Designing a minibinder against a Legionella abasic site processing protein

The starting design is a helical minibinder of 94 residues, set against an abasic site processing protein from Legionella, or possibly one domain of it. Nothing here has been made or tested, and all structures and binding effects are computed.

Target sequence: MCGRFVLEINTERLKDQFGQVTIESIPQGYNIAPTEQVLCLRQTEQGLLAEKMKWGITPWYLTEKNTVLFNARQESVAEKSVFRQSFKHRRCLMLMSGFFEWQHTKQANSVKKQPYYITRADKKLLAIAAIWEQGKTAEETNNLPSCCLLTTDANDILKKVHNRMPWVLNEEQQELWLQIKPLEANHLELIKQLNKPIELDYFPVRTIVNNARYKAKDTINPL

Starting binder: MTYEEKITIMDRTRNNAADAYAARKGKTPAQGKAEAHRRFRAQHPDLPEEDFEVIKEIQSELYDFLMDDKKRLSGNSPDLDKIMDKLSELLESK

Folding the sequences together gives this model.
Amino acid sequence: MCGRFVLEINTERLKDQFGQVTIESIPQGYNIAPTEQVLCLRQTEQGLLAEKMKWGITPWYLTEKNTVLFNARQESVAEKSVFRQSFKHRRCLMLMSGFFEWQHTKQANSVKKQPYYITRADKKLLAIAAIWEQGKTAEETNNLPSCCLLTTDANDILKKVHNRMPWVLNEEQQELWLQIKPLEANHLELIKQLNKPIELDYFPVRTIVNNARYKAKDTINPL
Amino acid sequence: MTYEEKITIMDRTRNNAADAYAARKGKTPAQGKAEAHRRFRAQHPDLPEEDFEVIKEIQSELYDFLMDDKKRLSGNSPDLDKIMDKLSELLESK
């Protein structure tokens, strides 16, 4: 389950990678977890917008229920009722410096859970396919938008760590994903076919990262 | 109509139904639906009448869906999907 990541960023680095961007805020940090604020990039009629969103979507028609959805499988996002309208109309990129995944290995009579930190080899930001929802229009004003990242099968390299990964988009895929028009399920297949691999690196880190409340930079120190 | 304006209309259509449903105590379903229609028209006074009639039908269907706890809480809601597709199709034609 893709549920922890890092964003080390500043305005200059964001603009170097993505060009002209309106920046409302940058919620950076270490060991960022579900329910926390994350940085998302979306296309608007006025250009690219970088804004914070709450990680976790509550479906608009479940007002009494505390359902919160953090991940959506790209294989079904166009078809699941909770996701399909956001997939069609409200797409964004969740930005990361790198993410954590836990490798499960058997050791004698137990299972070792080894966290790894995964980054691009070129150290650029990861752009993760995501969907978003507008906040409520309750009397205390609109809430922050909320978002949900998409997952996919791990590539051959990351299968050694875990069988799923965030769906990392290359530049061509990002452009199609962010377009300001409805996206249909068959367009998703076209985006998948544009998969020019992005080289990823990974290394083991200390298990202190297992504690989601531990937010220090040393969470990304290699073992 | 710009694409972002279409999305605003979609959001307001569903949200006005949800807000009217949330405030339903002491009201009939017909009263709740009328409140949703009235809120939407106030937000979009210049929308052509024939488009507003379709939106009123959609809001009434959404309100009925919201009143059906079994369907609403099921997680996969083909009835909701059909209603939202009608709204998307109306706006894509604009």
């Amino acid at each position: 389950m893709c549920g922890r990541f890092v964003l080390e960023i500043n305005t200059e680095r964001l603009k170097d990678q993505f060009g002209q961007v309106t920046i409302e805020s940058i919620p950076q940090g270490y060991n960022i977890a579900p329910t926390e604020q994350v940085l998302c990039l979306r296309q608007t009629e006025q250009g690219l917008l970088a804004e914070k969103m709450k990680w976790g979507i509550t479906p608009w028609y479940l007002t009494e229920k505390n359902t919160v959805l953090f991940n959506a499988r790209q294989e079904s996002v166009a078809e699941k009722s909770v996701f399909r309208q956001s997939f069609k109309h409200r797409r964004c990129l969740m930005l990361m410096s790198g993410f954590f995944e836990w490798q499960h290995t058997k050791q004698a009579n137990s299972v070792k859970k080894q966290p790894y930190y995964i980054t691009r080899a070129d150290k650029k930001l990861l752009a993760i396919a995501a969907i978003w929802e507008q906040g409520k229009t309750a009397e205390e004003t609109n809430n922050l938008p909320s978002c949900c990242l998409l997952t996919t099968d791990a590539n051959d390299i990351l299968k050694k760590v875990h069988n799923r990964m965030p769906w990392v988009l290359n530049e061509e895929q990002q452009e199609l994903w962010l377009q300001i028009k409805p996206l249909e399920a068959n367009h998703l297949e076209l985006i998948k076919q544009l998969n020019k691999p992005i080289e990823l690196d990974y290394f083991p880190v200390r298990t202190i990262v297992n504690n989601a409340r531990y937010k220090a930079k040393d969470t990304i120190n290699p073992l | 109509m710009t694409y972002e304006e279409k999305i605003t209309i979609m959001d307001r259509t569903r949200n006005n139904a949800a807000d009217a449903y949330a405030a339903r105590k002491g009201k009939t379903p017909a009263q709740g639906k009328a409140e949703a229609h009235r809120r939407f028209r106030a937000q979009h006074p210049d929308l052509p009448e024939e488009d507003f009639e379709v939106i009123k039908e959609i809001q009434s269907e959404l309100y009925d869906f919201l009143m059906d706890d079994k369907k609403r809480l099921s997680g996969n809601s083909p009835d909701l999907d059909k209603i939202m597709d009608k709204l998307s199709e109306l706006l894509e034609s604009k």

The binder's first helix runs past the target's Glu45, His89 and Arg90 toward Trp60. Its third, fourth and fifth helices gather around a target loop bearing Trp60 and Tyr61, and the fifth continues along the target's Ser81, Arg84, Gln85, Lys88 and His89. Each variant is built on the reference, the best design so far, and compared with it.

1. How would you rate S88D for its predicted effect on binding? Prediction: beneficial, most likely. Ser88, in the binder's fifth helix, hydrogen bonds to the target's His89. Aspartate keeps that bond, adds one to the target's Gln85 and forms a salt bridge with its Lys88. A negative charge seems well suited to this polar, positively charged patch. S88D is carried forward into the reference.

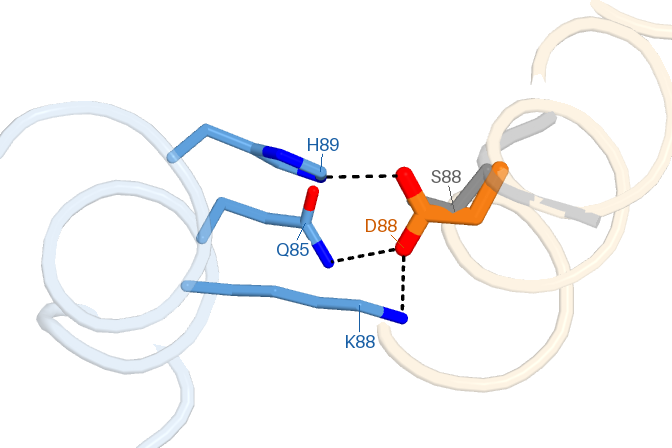
S88D beside the target's Gln85, Lys88 and His89, with the old side chain gray, the new one orange and target residues blue. Each close-up shows one of several predicted models, with close polar atoms joined by dashes; some don't hold up in repeat predictions, and the text doesn't count them.

2. Would S77E with D81G hurt how the binder is expected to stick? Prediction: yes, badly. In a binder loop, Glu77 makes hydrogen bonds to the target's Ser81, which Ser77 only grazed. In the fifth helix, however, Gly81 gives up aspartate's hydrogen bond to Ser81 and salt bridge to the target's Arg84, leaving a backbone bond to that arginine. Glycine may also loosen the helix, though neither change is tested alone. The reference stays.

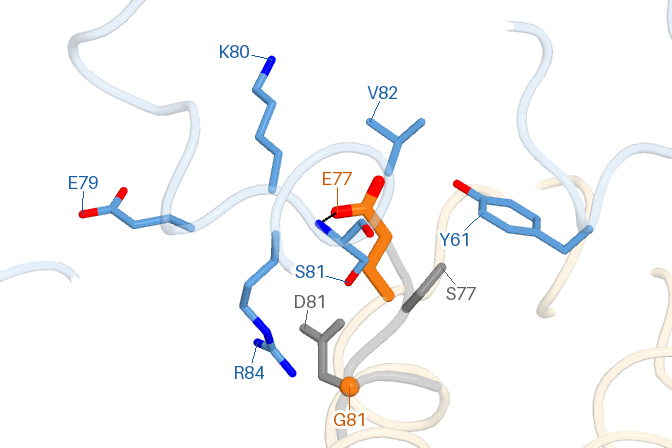
S77E and D81G near the target's Lys80, Ser81 and Arg84.

3. Assume I7L and D85Y are introduced. Is binding predicted to drop? Prediction: yes, it drops. In the first helix, Ile7 rests against the target's His89 and Arg90, while leucine reaches only His89. In the fifth, Asp85 pairs with the target's Arg84, while tyrosine finds no lasting partner. The lost charge pair is a plausible cause, but leucine's different shape could contribute. Neither change is kept.

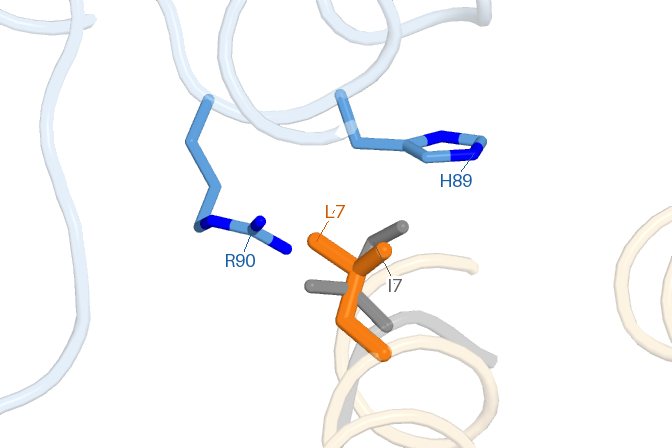
I7L beside the target's His89 and Arg90.

4. True or false: the variant with R14K and L80E is expected to bind about as well as the reference? Prediction: false, it binds far worse. Lys14, in the first helix, still touches the target's Trp60 but lacks arginine's salt bridge to Glu133. Leu80, in the fifth helix, lies against both Trp60 and Tyr61 of the target, and glutamate keeps only Tyr61. A charge beside these aromatic rings may be costly, although the two effects cannot be separated. Both changes are dropped.

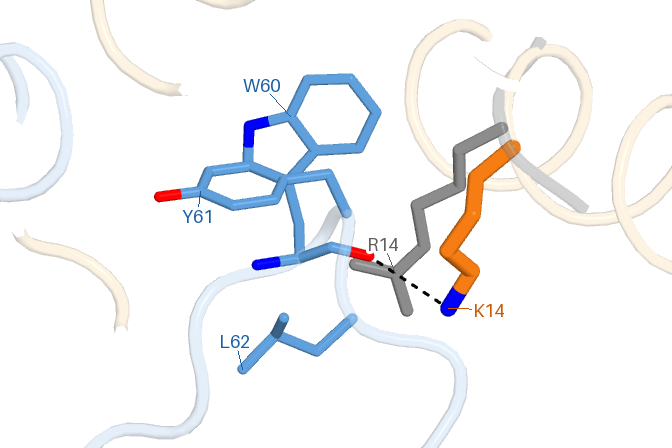
R14K near the target's Trp60 and Tyr61, with the old binder laid onto the new pose.

5. What is the predicted binding outcome of L66A? Prediction: no meaningful shift. Leu66, in the third helix, leans on the target's Tyr61, whereas alanine touches Trp60. The binder's Phe65 also picks up Trp60 and its Arg72 bonds to the Tyr61 backbone, while its Leu80 loses Trp60. Neighbors appear to make up for the smaller side chain. The reference keeps leucine.

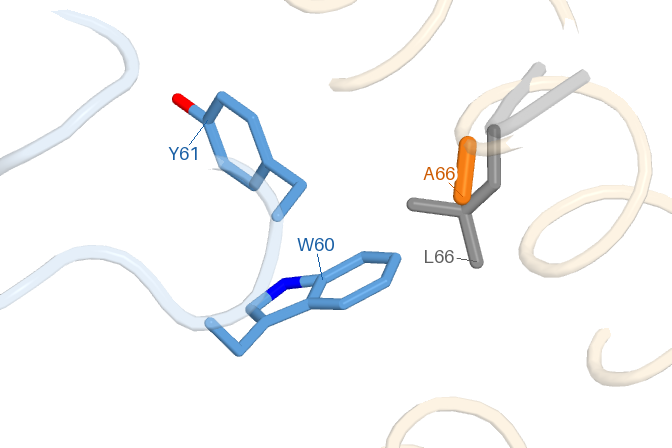
L66A beside the target's Trp60 and Tyr61.

6. How does predicted affinity respond to R14Q with D88E? Prediction: it falls steeply. Gln14 loses the salt bridge to the target's Glu133 but gains a hydrogen bond to Trp60. Glu88 makes the same links as aspartate to the target's Gln85, Lys88 and His89. Farther off, the binder's Thr2 lets go of the target's Glu45. These contacts do not readily explain so large a fall, and the pair is set aside.

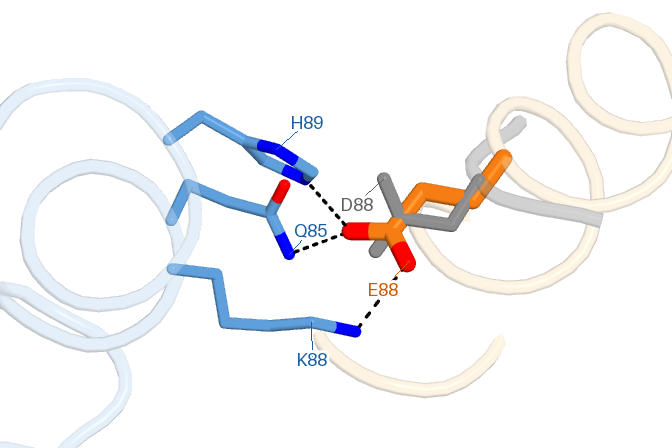
D88E beside the target's Gln85, Lys88 and His89.

7. How would you rate T2N with A18L for their predicted effect on binding? Prediction: neutral, most likely. Thr2, just before the first helix, hydrogen bonds to the target's Glu45, which asparagine only brushes. Within that helix, Leu18 meets the target's Trp60 as alanine did. Unless the effects cancel, the threonine bond matters little and the added bulk earns nothing. The reference is unchanged.

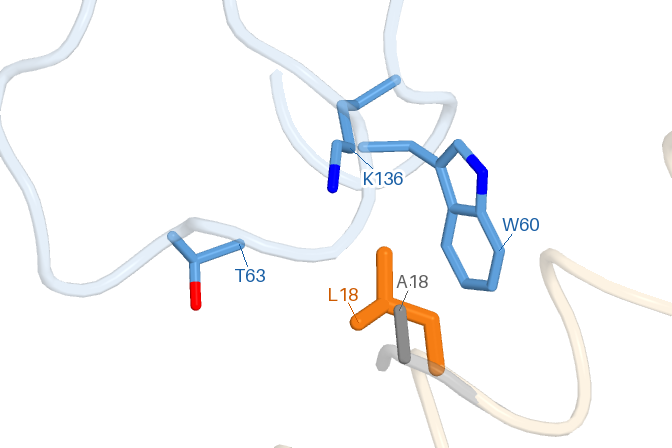
A18L near the target's Trp60, Thr63 and Lys136.

8. Would I7D hurt the modelled binding? Prediction: yes, severely. Isoleucine lies against the target's His89 and Arg90. Aspartate forms a salt bridge with Arg90 and hydrogen bonds to Gln85, but the binder shifts, and its Thr2 and Tyr3 lose their bonds to the target's Glu45 and His89. The new polar contacts apparently cannot replace a nonpolar side chain that helps seat the helix. Ile7 stays.

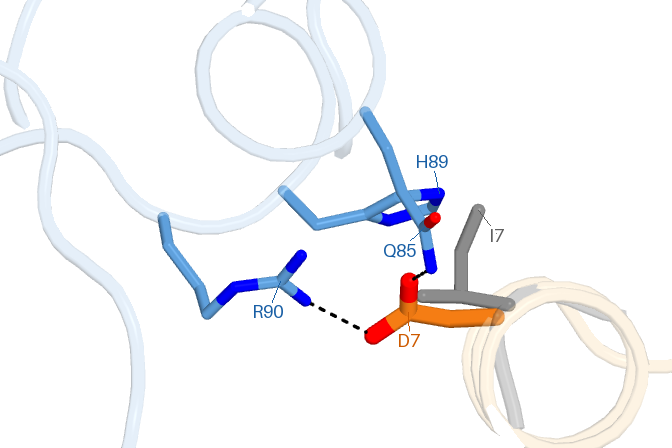
I7D near the target's Gln85, His89 and Arg90, with the old binder laid onto the new pose.

9. Suppose L62N is introduced. Is binding predicted to drop? Prediction: yes, sharply. Leu62, in the third helix, sits against the target's Trp60. Asparagine still touches the ring, yet the binder moves: its Leu80 leaves Trp60 and Tyr61, and its Asp81 loses the bond to the target's Ser81. Leucine probably supports a hydrophobic cluster that a polar amide disturbs. Leu62 is retained.

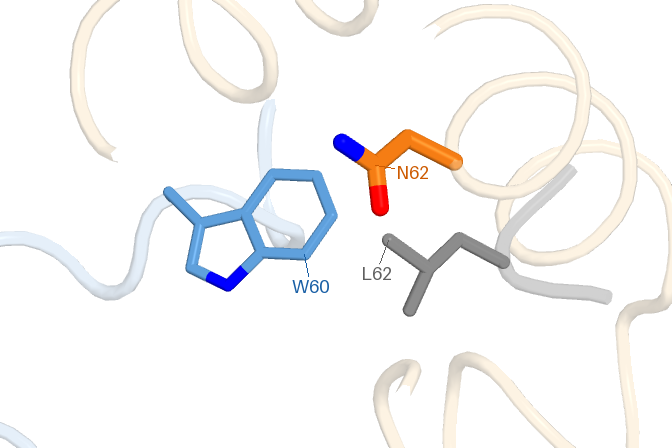
L62N beside the target's Trp60.

10. True or false: the E92D variant and the reference are expected to bind about equally? Prediction: true, about equally. Near the end of the fifth helix, Glu92 pairs with the target's Lys88 but also sits close to its negatively charged Glu184. The shorter aspartate does neither and just skims the target's Pro182. Losing an attraction along with a repulsion may leave the balance level. The reference keeps Glu92.

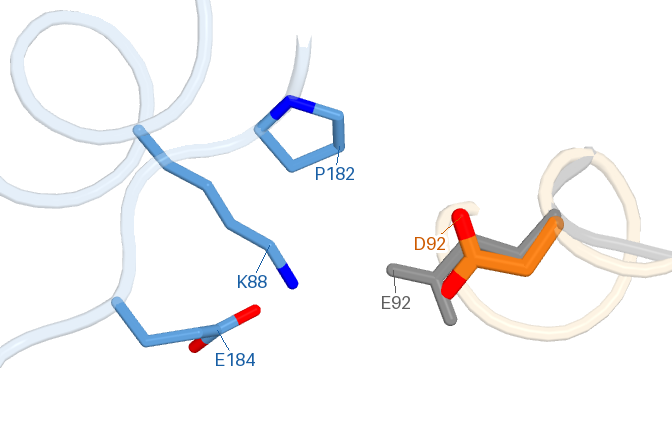
E92D near the target's Lys88, Pro182 and Glu184.

11. What is the predicted binding outcome of Y3F with L66K? Prediction: a reduction. Without tyrosine's hydroxyl, Phe3 in the first helix loses the hydrogen bond to the target's His89 and settles against Glu45, Trp132 and Ile180. Lys66 gains a salt bridge to the target's Glu64 and a bond to the Tyr61 backbone, but brings charge to the aromatic patch. Either change could be responsible, and neither is kept.

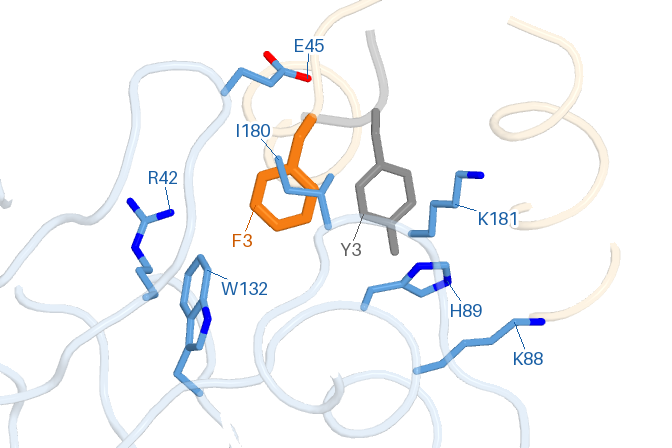
Y3F near the target's Glu45, His89, Trp132 and Ile180.

12. How does predicted affinity respond to T2R with D81Y? Prediction: it falls. Arg2 replaces threonine's hydrogen bond to the target's Glu45 with a salt bridge. Tyr81 bonds to the target's Ser81 and Glu79 backbone, but cannot pair by charge with Arg84, and the binder's Asp88 loses the target's Gln85. As with D81G, the result hints that Asp81 matters, though a second change again clouds the reading. The reference stands.

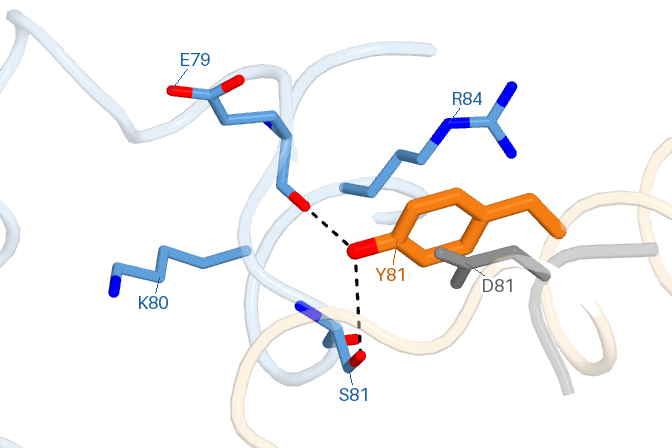
D81Y beside the target's Glu79, Ser81 and Arg84.

13. How would you rate E4W for its predicted effect on binding? Prediction: neutral, most likely. Glu4, in the first helix, bonds to the backbone of the target's Glu45 while sitting near its like charge. Tryptophan removes both the bond and the repulsion, and lies against the target's Glu45, Trp132 and Ile180. The trade seems even, and the reference keeps Glu4.

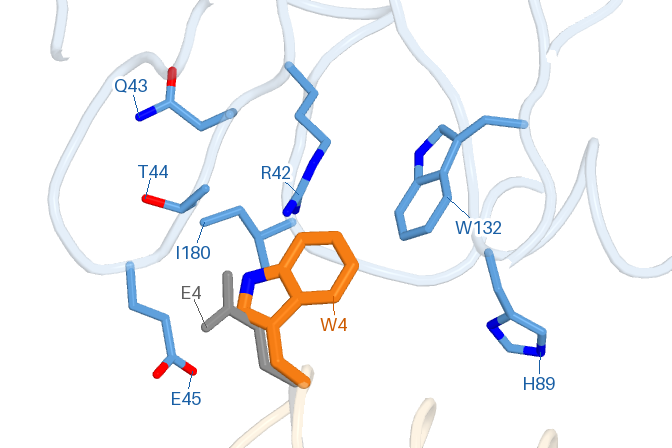
E4W near the target's Glu45, Trp132 and Ile180.

14. Would Y3K with E4I hurt the modelled binding? Prediction: yes, it should hurt. Tyr3 spreads over the target's His89, Ile180, Lys181 and Pro182. Lysine makes backbone hydrogen bonds there, but covers less and approaches the target's positive Arg91. Ile4 loses Glu45 and scarcely reaches the target's Gln134. Since position 4 accepts tryptophan, the lost tyrosine is a reasonable, unproven suspect. Both changes are discarded.

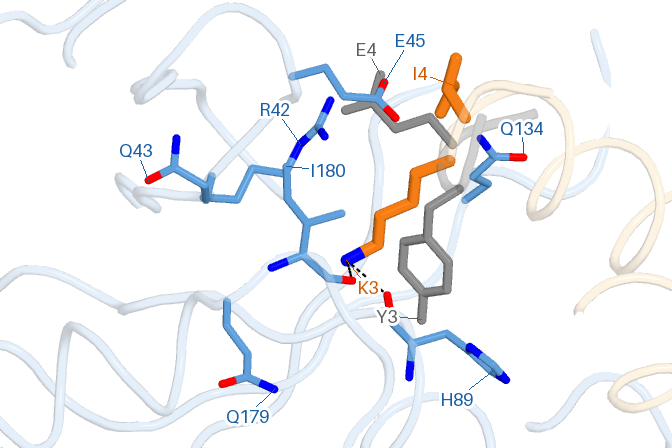
Y3K and E4I near the target's Glu45, His89, Gln134 and Ile180.

15. Assume D11S and R14Q are introduced. Is binding predicted to drop? Prediction: no, it rises. These first-helix changes give up the salt bridges to the target's Arg90 and Glu133. Ser11 instead touches the target's Gln134, and Gln14 hydrogen bonds to Trp60, free of arginine's repulsion from Arg90. The binder's Glu4 also gains a salt bridge with the target's Arg42. Because R14Q fared poorly alongside D88E, either D88E caused that fall or glutamine needs Ser11 nearby. Both changes join the reference.

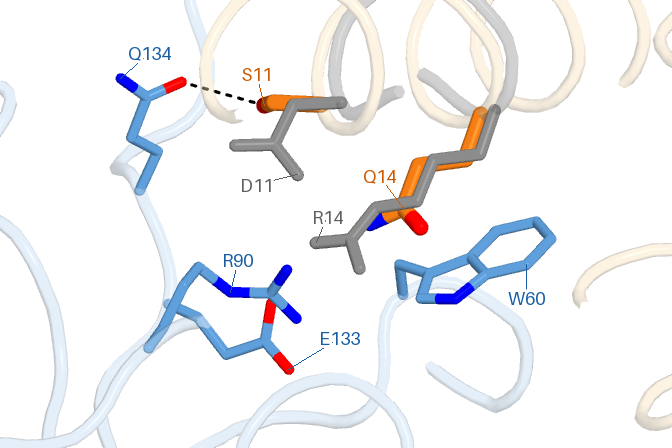
D11S and R14Q near the target's Trp60, Arg90, Glu133 and Gln134.

16. True or false: the variant with E4K and N15V is expected to bind about as well as the reference? Prediction: false, it binds far worse. Glu4 now pairs with the target's Arg42, while Asn15, farther along the first helix, only grazes the target's Trp60 and Lys136. The variant yields no reliable placement, so its contacts are unknown. Lysine may be repelled by Arg42, and valine is a poor helix former. Neither is kept.

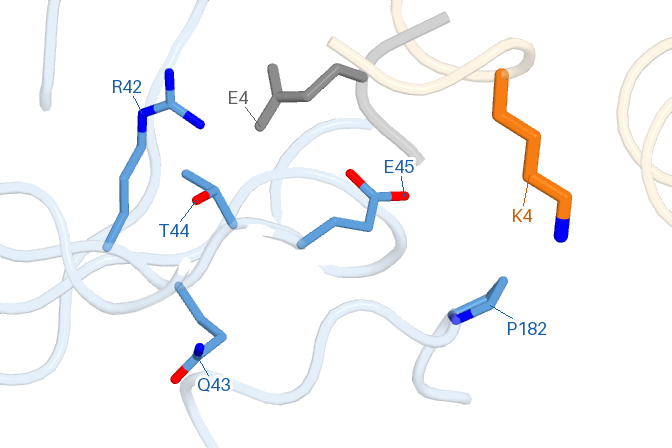
E4K near the target's Arg42 and Glu45, with the variant laid onto the earlier design's pose.

17. What is the predicted binding outcome of S11L with R72W? Prediction: a large reduction. Ser11 fits against the target's Gln134. Arg72, in the fourth helix, lies along the target's Tyr61, bonds to its backbone and pairs with Glu64. Tryptophan cannot supply that charge, and leucine may crowd the serine site, but these are guesses because the variant has no dependable modelled position. The reference remains.

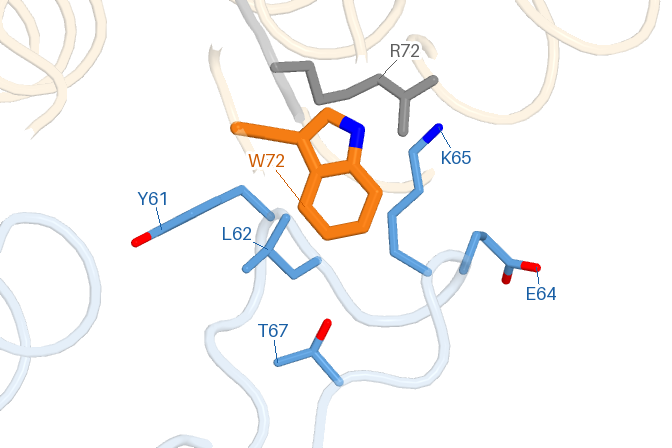
R72W near the target's Tyr61 and Glu64.

The best design carries S88D, D11S and R14Q. It is predicted to bind better than the start, with a confidently modelled interface.

Final binder: MTYEEKITIMSRTQNNAADAYAARKGKTPAQGKAEAHRRFRAQHPDLPEEDFEVIKEIQSELYDFLMDDKKRLSGNSPDLDKIMDKLDELLESK

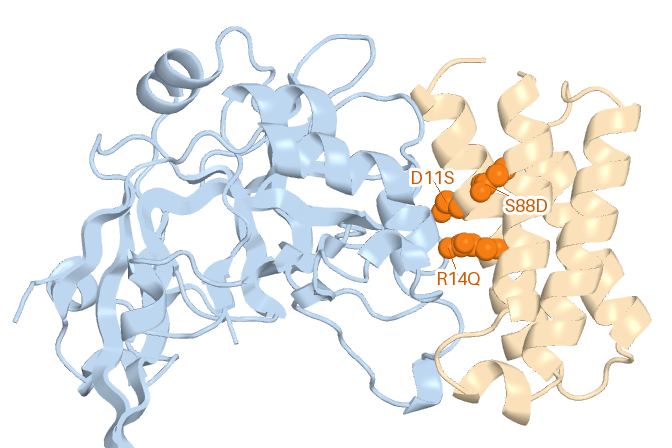
The final complex, with the target pale blue, the binder pale orange and side chains that differ from the start as orange spheres.

The predictions favor a nonpolar cradle for the target's Trp60 and Tyr61, built from the binder's Leu62, Phe65 and Leu80, with Arg72 reaching the target's Glu64. They also favor aspartates at binder positions 81, 85 and 88, facing the target's helix from Arg84 to His89. In the first helix, they favor an aromatic Tyr3, a hydrophobic Ile7 against the target's His89 and Arg90, and neutral polar side chains together at positions 11 and 14. Glu4 then supplies an acid for the target's Arg42.

The clearest evidence, from single changes, favors Asp88 and warns against aspartate at position 7 or asparagine at 62. Paired changes suggest also avoiding charge at 80, lysine at 3 or 4, and loss of the acids facing the target's Arg84. Positions 2, 18, 66 and 92 tolerate some substitutions without predicted gain. Throughout, a new salt bridge is no guarantee of better predicted binding, especially when it unseats the packing around it.